The target was uroporphyrin-III C-methyltransferase.

Target sequence: MTVRCVKVHDLLHGDAGAGGASVLVDRLWPRGVKKEDLPHDEWLKDVAPSPELRTWFDHDAEKFGEFAKRYRQELDEGNDDVEKLERLAENGDVTLLYAAKDREINHAVVLADWLEKK

Starting nanobody, numbered sequentially along the chain: EVQLVESGGGLVQPGGSLRLSCAASGFTFENYFMSWVRQAPGKGLEWIGRIDLDGSAKYNPSLESLVTISRDNSKNTLYLQMNSLRAEDTATYYCARGFIQFGVKLSKGGGSVWGQGTTVTVSS

Predicted structure:
């Protein structure tokens, strides 16, 4: 299986394409994007970091190490959305769609790495 | 200023080994995935692997028996150990900051930070 991270903005502007099952992994719908305009197979909002973790992190690059540790703990605890995402990844390729501005420091790259290490 | 500087390239005989280094500065190295990519003359970019913040690595399946990626966060340095080198391993080797994925199109632009590369030539 191959797990890819694709920024929503890049997908909508034709700068990137989605392969396999496309899954939006943000808790909130991307700002300024109509639902009809974002091609996706699933929206699994409970795979995203908890609201408390996201607020604490606030996209602060200096917190990313601790953020990654805590987010992995949330993923290890699991939930229905995490289980569904794991099944999708076991059965084929998955594209994780995310809205975060920073392509290097975000939850999608931690989630992708976590999936690939299962 | 964010910088990545590769070193350790050079001429090596077939069957030999080489360790490349990538010195990082201008950012908090320990908070980033780091990656290695290479480009043989006249060829496209080829993903070698990446390393997590905790030092665990993921490799291109075709290369994983030949390479080992490691990092020393106390020295802000990324390493690539290469063994049993052959002529086909002749390439420019780049380190890059961030999460790079096997099977995804690679580009040395697009907002990611890449080093200048270090050239490895495998020849008798």
């Amino acid at each position: 299986m191959t797990v890819r991270c694709v920024k929503v903005h890049d997908l909508l502007h034709g700068d990137a394409g989605a392969g396999g099952a496309s899954v939006l992994v943000d808790r909130l719908w991307p700002r300024g994007v109509k639902k009809e305009d974002l091609p996706h197979d699933e929206w699994l909002k409970d795979v995203a970091p908890s609201p408390e973790l996201r607020t604490w992190f606030d996209h602060d690059a200096e917190k990313f190490g601790e953020f990654a540790k805590r987010y992995r703990q949330e993923l290890d605890e699991g939930n229905d959305d995490v289980e569904k995402l794991e099944r999708l990844a076991e059965n084929g390729d998955v594209t994780l769609l995310y809205a975060a501005k920073d392509r290097e420091i975000n939850h999608a790259v931690v989630l992708a790495d976590w999936l690939e290490k299962k | 200023e964010v910088q990545l500087v590769e070193s350790g390239g050079g001429l090596v005989q077939p069957g030999g080994s080489l360790r490349l280094s990538c010195a990082a500065s201008g950012f908090t190295f320990e908070n980033y995935f780091m990656s290695w990519v290479r480009q043989a003359p006249g060829k496209g970019l080829e993903w070698i692997g990446r390393i997590d913040l905790d030092g665990s690595a993921k490799y291109n399946p075709s290369l994983e028996s030949l390479v080992t990626i490691s990092r020393d966060n106390s020295k802000n340095t990324l390493y690539l150990q290469m063994n049993s080198l052959r002529a086909e391993d002749t390439a420019t080797y780049y380190c890059a900051r961030g999460f790079i994925q096997f099977g995804v199109k690679l580009s040395k632009g697009g907002g990611s930070v890449w080093g200048q590369g270090t050239t490895v030539t495998v020849s008798s």

All structures and outcomes described here were computed predictions, and none was checked by experiment.

Introducing serine in place of Arg50 and arginine in place of Gly98 into the binder sharply lowered its predicted affinity. Arg50, in CDR2, had formed salt bridges with the target's Asp113 and Glu116, while Gly98, in CDR3, had only grazed the target's Glu104. The mutant could not be placed reliably on the target. Lost charge pairing, crowding at position 98 or both may have been responsible, and the starting design remained the parent sequence.

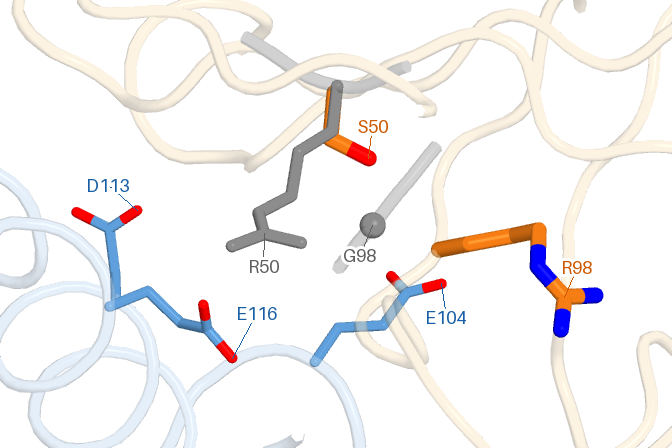
Serine in place of Arg50 and arginine in place of Gly98, with old side chains gray, new ones orange and the target's Glu104, Asp113 and Glu116 blue. These views use one predicted model apiece and draw its polar contacts as dashes; the text goes by what most predictions agree on, which may be fewer bonds.

With tyrosine in place of Phe33, in CDR1, affinity was expected to increase. Phenylalanine had rested against the target's Val109 and Asp113. Tyrosine kept those contacts, reached the target's Phe64 and hydrogen-bonded to its Arg72 and Asp113, although the binder's Asp52 lost a salt bridge to Arg72. A ring tipped with a hydroxyl apparently suited this patch of nonpolar and charged groups. The mutant became the parent sequence.

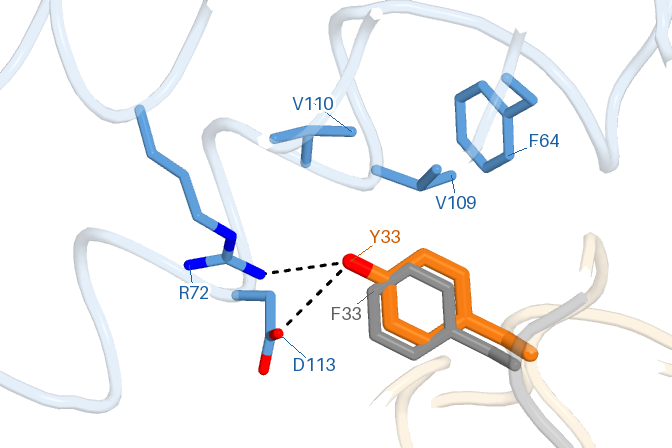
Tyrosine in place of Phe33, with the target's Phe64, Arg72, Val109 and Asp113.

The bottom line on histidine in place of Phe102 was essentially unchanged predicted binding. Either ring at this CDR3 position merely brushed the target's Thr2, so there was probably little to gain or lose. The mutation was not kept.

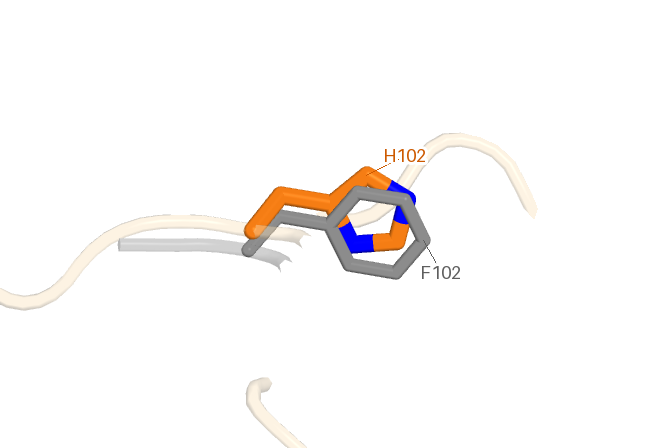
Histidine in place of Phe102, with no target residue near enough to be drawn.

When arginine was introduced in place of Phe99, in CDR3, the modelled complex was weaker. The ring had lain across the target's Val109, Ala112 and Asp113. Of these, arginine retained only Val109, while adding a salt bridge to the target's Glu116. Elsewhere in the binder, Lys58 settled against Glu116 and Tyr33 lost its hydrogen bond to Asp113. The new charge pair seemingly could not repay the lost packing, and phenylalanine stayed.

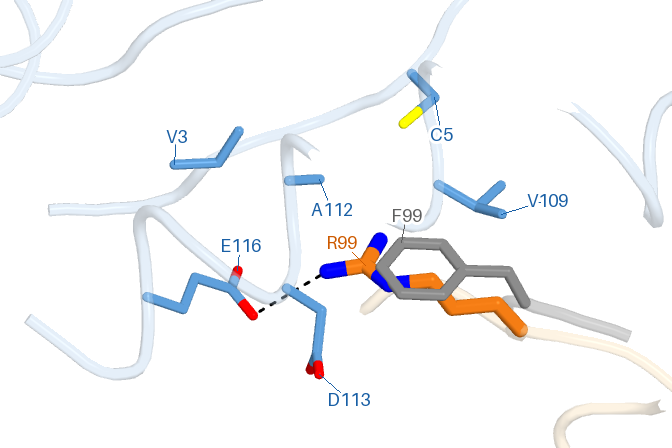
Arginine in place of Phe99, with the target's Val109, Ala112, Asp113 and Glu116.

Introducing tyrosine in place of Arg97 greatly reduced the computed affinity. This CDR3 arginine had formed a salt bridge with Glu104, in a loop of the target, and the mutant had no dependable binding arrangement. A neutral ring cannot supply a countercharge to a carboxylate, which was the likely cause. Arg97 was retained.

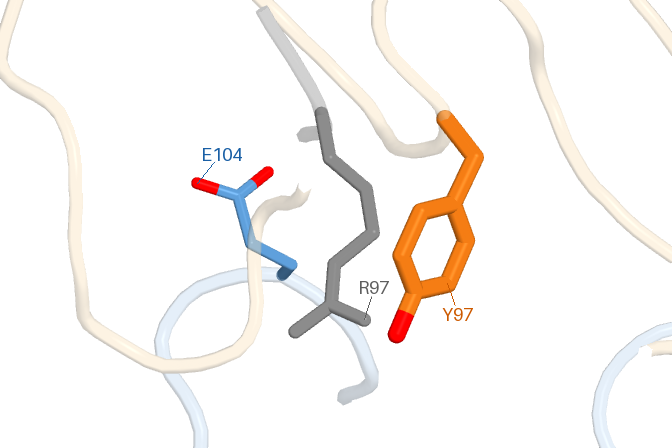
Tyrosine in place of Arg97, with the target's Glu104.

With asparagine in place of Gly98, affinity was predicted to decrease, and the mutation was dropped. Like glycine, asparagine hardly met the target's Glu104, but the binder's Thr28 lost its packing against the target's Glu62. The local contacts did not explain the result. Glycine permits backbone shapes that other residues resist, and CDR3 may have relied on that freedom.

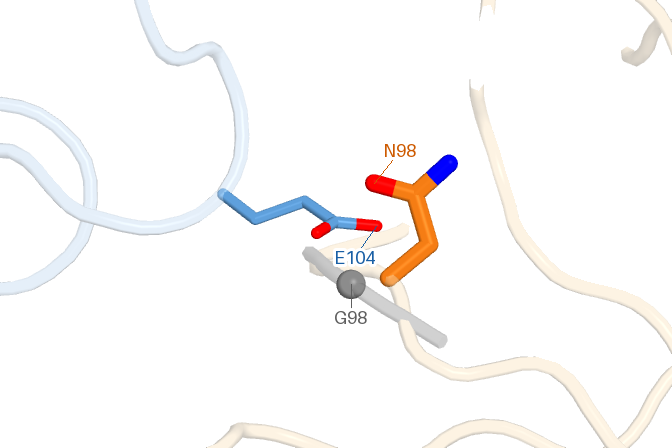
Asparagine in place of Gly98, with the target's Glu104.

For methionine in place of Phe99, the verdict was that modelled binding was about the same. Methionine covered the target's Val109, Ala112 and Asp113 as the ring had, and the backbone of the binder's Ser56 gained a hydrogen bond to the target's Lys117. This suggested that the helical surface needed nonpolar bulk more than aromaticity. The parent sequence was unchanged.

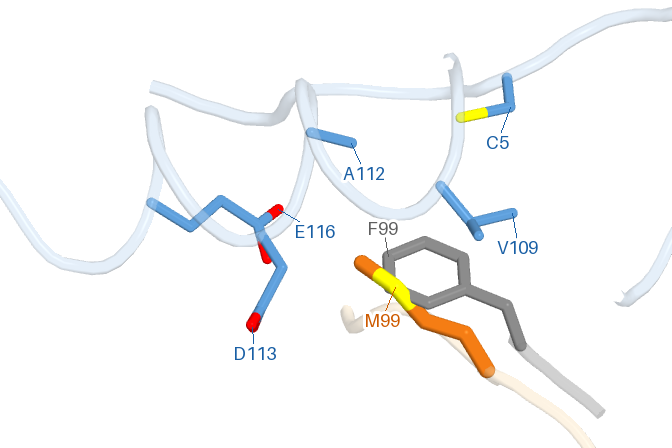
Methionine in place of Phe99, with the target's Val109, Ala112 and Asp113.

When lysine was introduced in place of Arg97, the predicted complex was weaker, so arginine stayed. Lysine preserved the salt bridge to the target's Glu104 and also packed against it, while the binder's Thr28 lost contact with the target's Glu62. Positive charge alone thus seemed insufficient. Arginine's broad, flat guanidinium group may have met the carboxylate with better geometry.

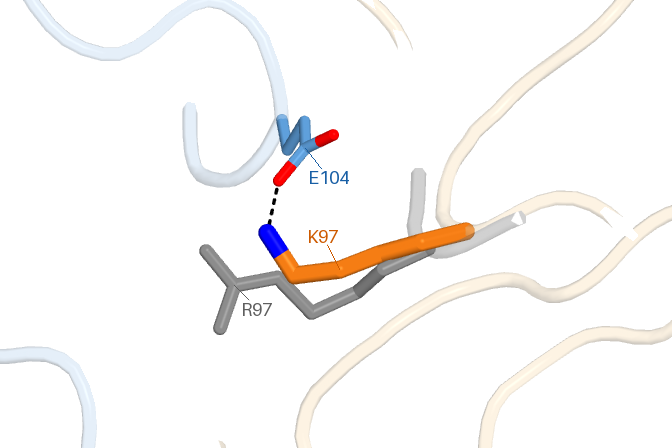
Lysine in place of Arg97, with the target's Glu104.

Introducing lysine in place of Tyr33 and leucine in place of Ser56 lowered the expected affinity steeply. Tyr33 had engaged the target's Phe64, Arg72, Val109 and Asp113, whereas Ser56, in CDR2, had only skimmed its Lys117. No convincing complex emerged for the mutant. Removing the ring was the more obvious suspect, but the effects could not be separated, and neither mutation was kept.

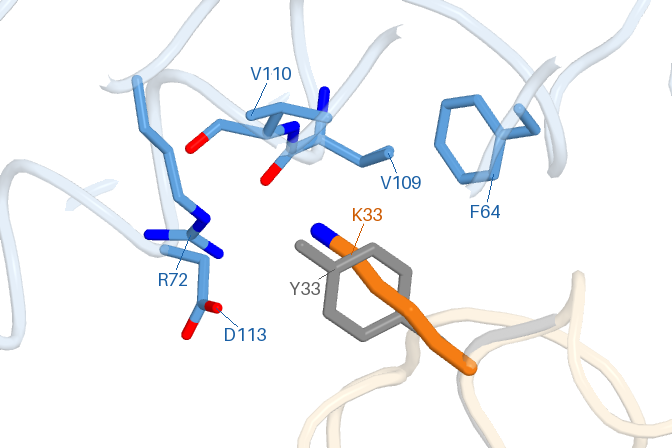
Lysine in place of Tyr33, overlaid on the parent sequence's pose, with the target's Phe64, Arg72, Val109 and Asp113.

With tyrosine in place of the binder's Ser112, computed affinity fell. This CDR3 serine had made no lasting contact with the target. Tyrosine reached the target's Glu104, and the binder's Thr28 again came away from the target's Glu62. The contacts gave no clear cause, though a bulky ring might have hindered the hydration of Glu104. Serine was retained.

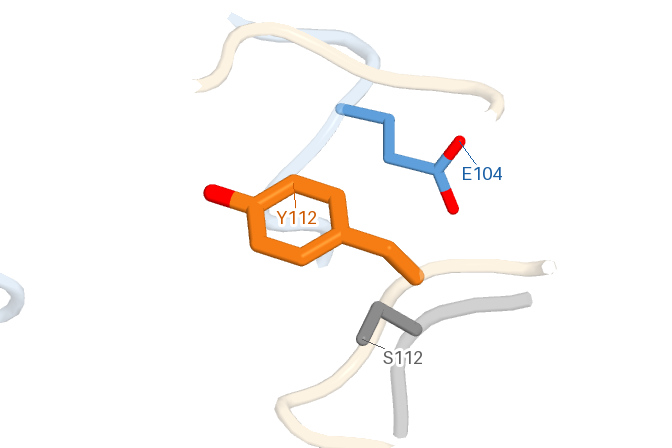
Tyrosine in place of Ser112, with the target's Glu104.

The net result of leucine in place of Lys58 and tyrosine in place of Phe99 was little change in predicted binding. Leucine, in CDR2, packed against the target's Glu116, which lysine had scarcely reached. Tyrosine preserved the ring's packing and hydrogen-bonded to the same glutamate. However, hydrogen bonds from the binder's Tyr33 to the target's Asp113, and from the binder's Gln101 to the target's Cys5 backbone, disappeared. Gains and losses may have cancelled, and the pair was not adopted.

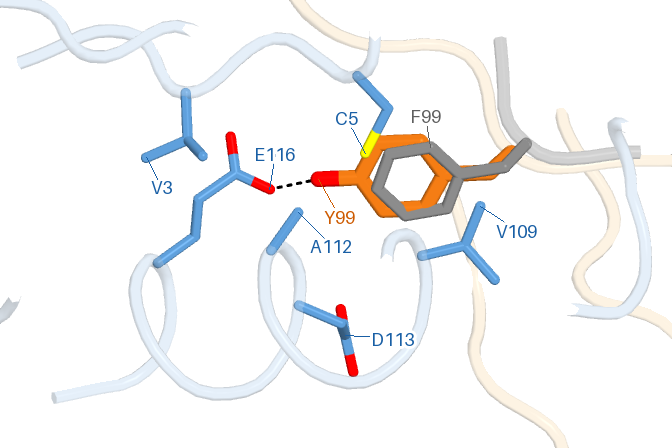
Tyrosine in place of Phe99, with the target's Cys5, Val109, Ala112, Asp113 and Glu116.

When glutamate was introduced in place of Asp54, in CDR2, the modelled complex was tighter. Aspartate had found no steady partner, but glutamate formed a salt bridge with the target's Arg72, presumably because its extra methylene carried the charge far enough. The binder's Ser56 also gained a backbone hydrogen bond to the target's Lys117. The binder's Thr28 lost its packing on the target's Glu62 here too, making that loss a poor explanation for the earlier declines. This mutant became the parent sequence.

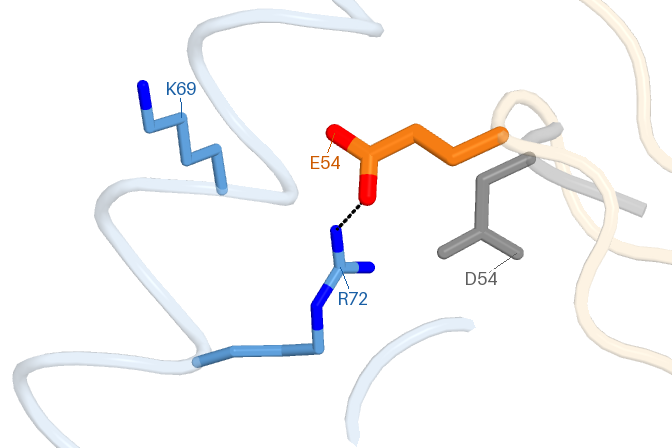
Glutamate in place of Asp54, with the target's Lys69 and Arg72.

Introducing serine in place of Glu30 and leucine in place of Lys58 raised the predicted affinity greatly, and both were carried forward. Position 30, in CDR1, had no persistent target contact before or after. Lys58 had by then been hydrogen-bonding to the backbone of the target's Glu116, whereas leucine packed against both Glu116 and the neighbouring Lys117. Leucine may have suited the hydrocarbon stems of these side chains, and removing Glu30 may have eased long-range repulsion from an acidic surface. Neither could be credited alone, particularly as the same leucine had brought no net gain alongside Tyr99.

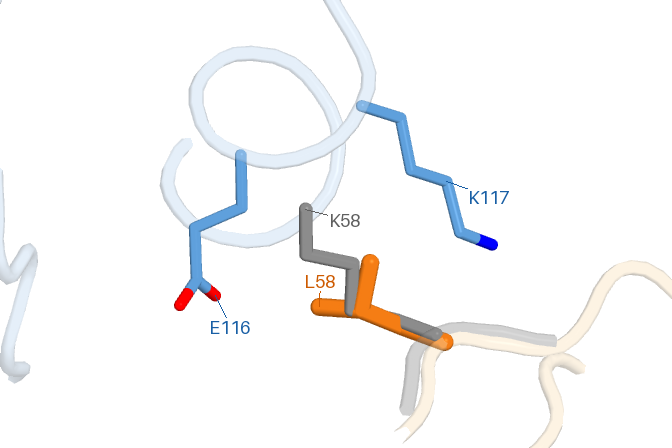
Leucine in place of Lys58, with the target's Glu116 and Lys117.

With lysine in place of Arg50, affinity was expected to drop sharply. Arginine had bridged the target's Asp113 and Glu116, about a helical turn apart, but lysine paired only with Glu116. Its compact ammonium group probably could not span the carboxylates as guanidinium had. Arg50 stayed.

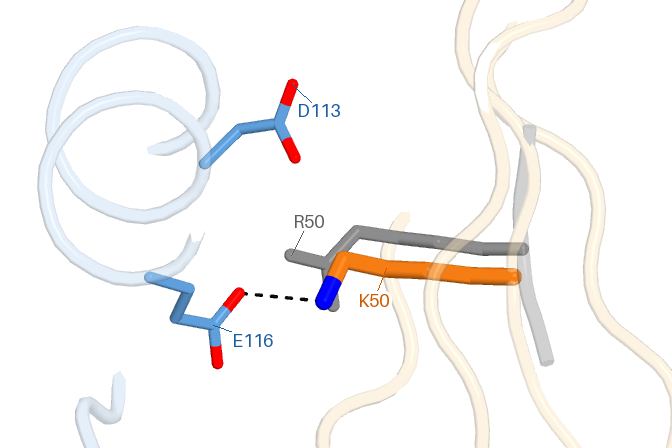
Lysine in place of Arg50, with the target's Asp113 and Glu116.

The bottom line on arginine in place of Tyr33 was far poorer predicted binding, and tyrosine was kept. In this parent sequence the ring still lay against the target's Phe64, Val109 and Asp113, though without its earlier hydrogen bonds. The mutant's position on the target was left uncertain. As with the mutant carrying lysine here, a flexible cation seemed a poor substitute for a ring on a partly nonpolar patch near the target's Arg72.

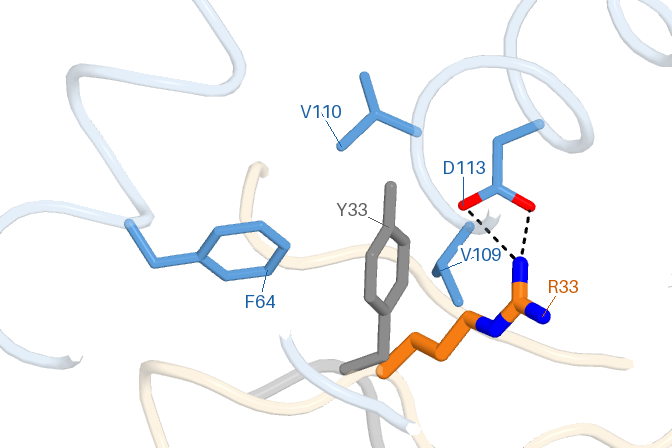
Arginine in place of Tyr33, with the target's Phe64, Val109, Val110 and Asp113.

The best design overall carried serine in place of Glu30, tyrosine in place of Phe33, glutamate in place of Asp54 and leucine in place of Lys58. Its interface was modelled with confidence, and it was predicted to bind far better than the starting nanobody.

Final sequence: EVQLVESGGGLVQPGGSLRLSCAASGFTFSNYYMSWVRQAPGKGLEWIGRIDLEGSALYNPSLESLVTISRDNSKNTLYLQMNSLRAEDTATYYCARGFIQFGVKLSKGGGSVWGQGTTVTVSS

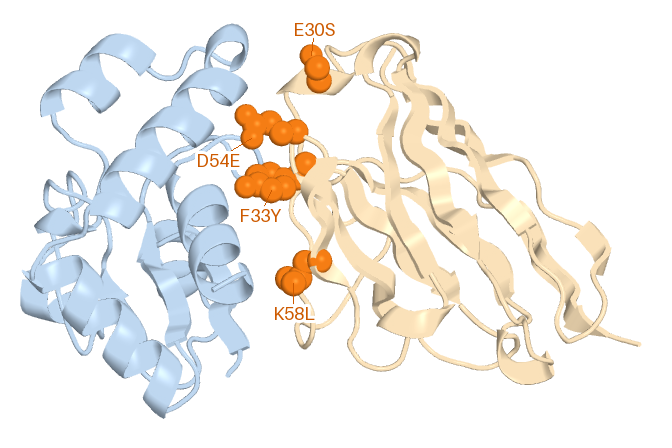
The whole final complex, with the target pale blue, the binder pale orange and the side chains that differ from the start as orange spheres.

The predictions favored a binder that combined nonpolar packing with charges of the right reach and shape. Position 33 called for a ring, preferably tyrosine, against the target's Phe64, Val109 and Asp113. Position 99 called for a large, mostly nonpolar side chain, such as phenylalanine or methionine, over the target's Val109, Ala112 and Asp113. Arginine was preferred at position 50 for the target's Asp113 and Glu116 and at position 97 for its Glu104, as was glutamate at position 54 for its Arg72. Leucine at position 58, against the target's Glu116 and Lys117, was favored together with serine at position 30. The predictions argued against cations at positions 33 and 99, against replacing either arginine even with lysine, and against added bulk at binder positions 98 and 112.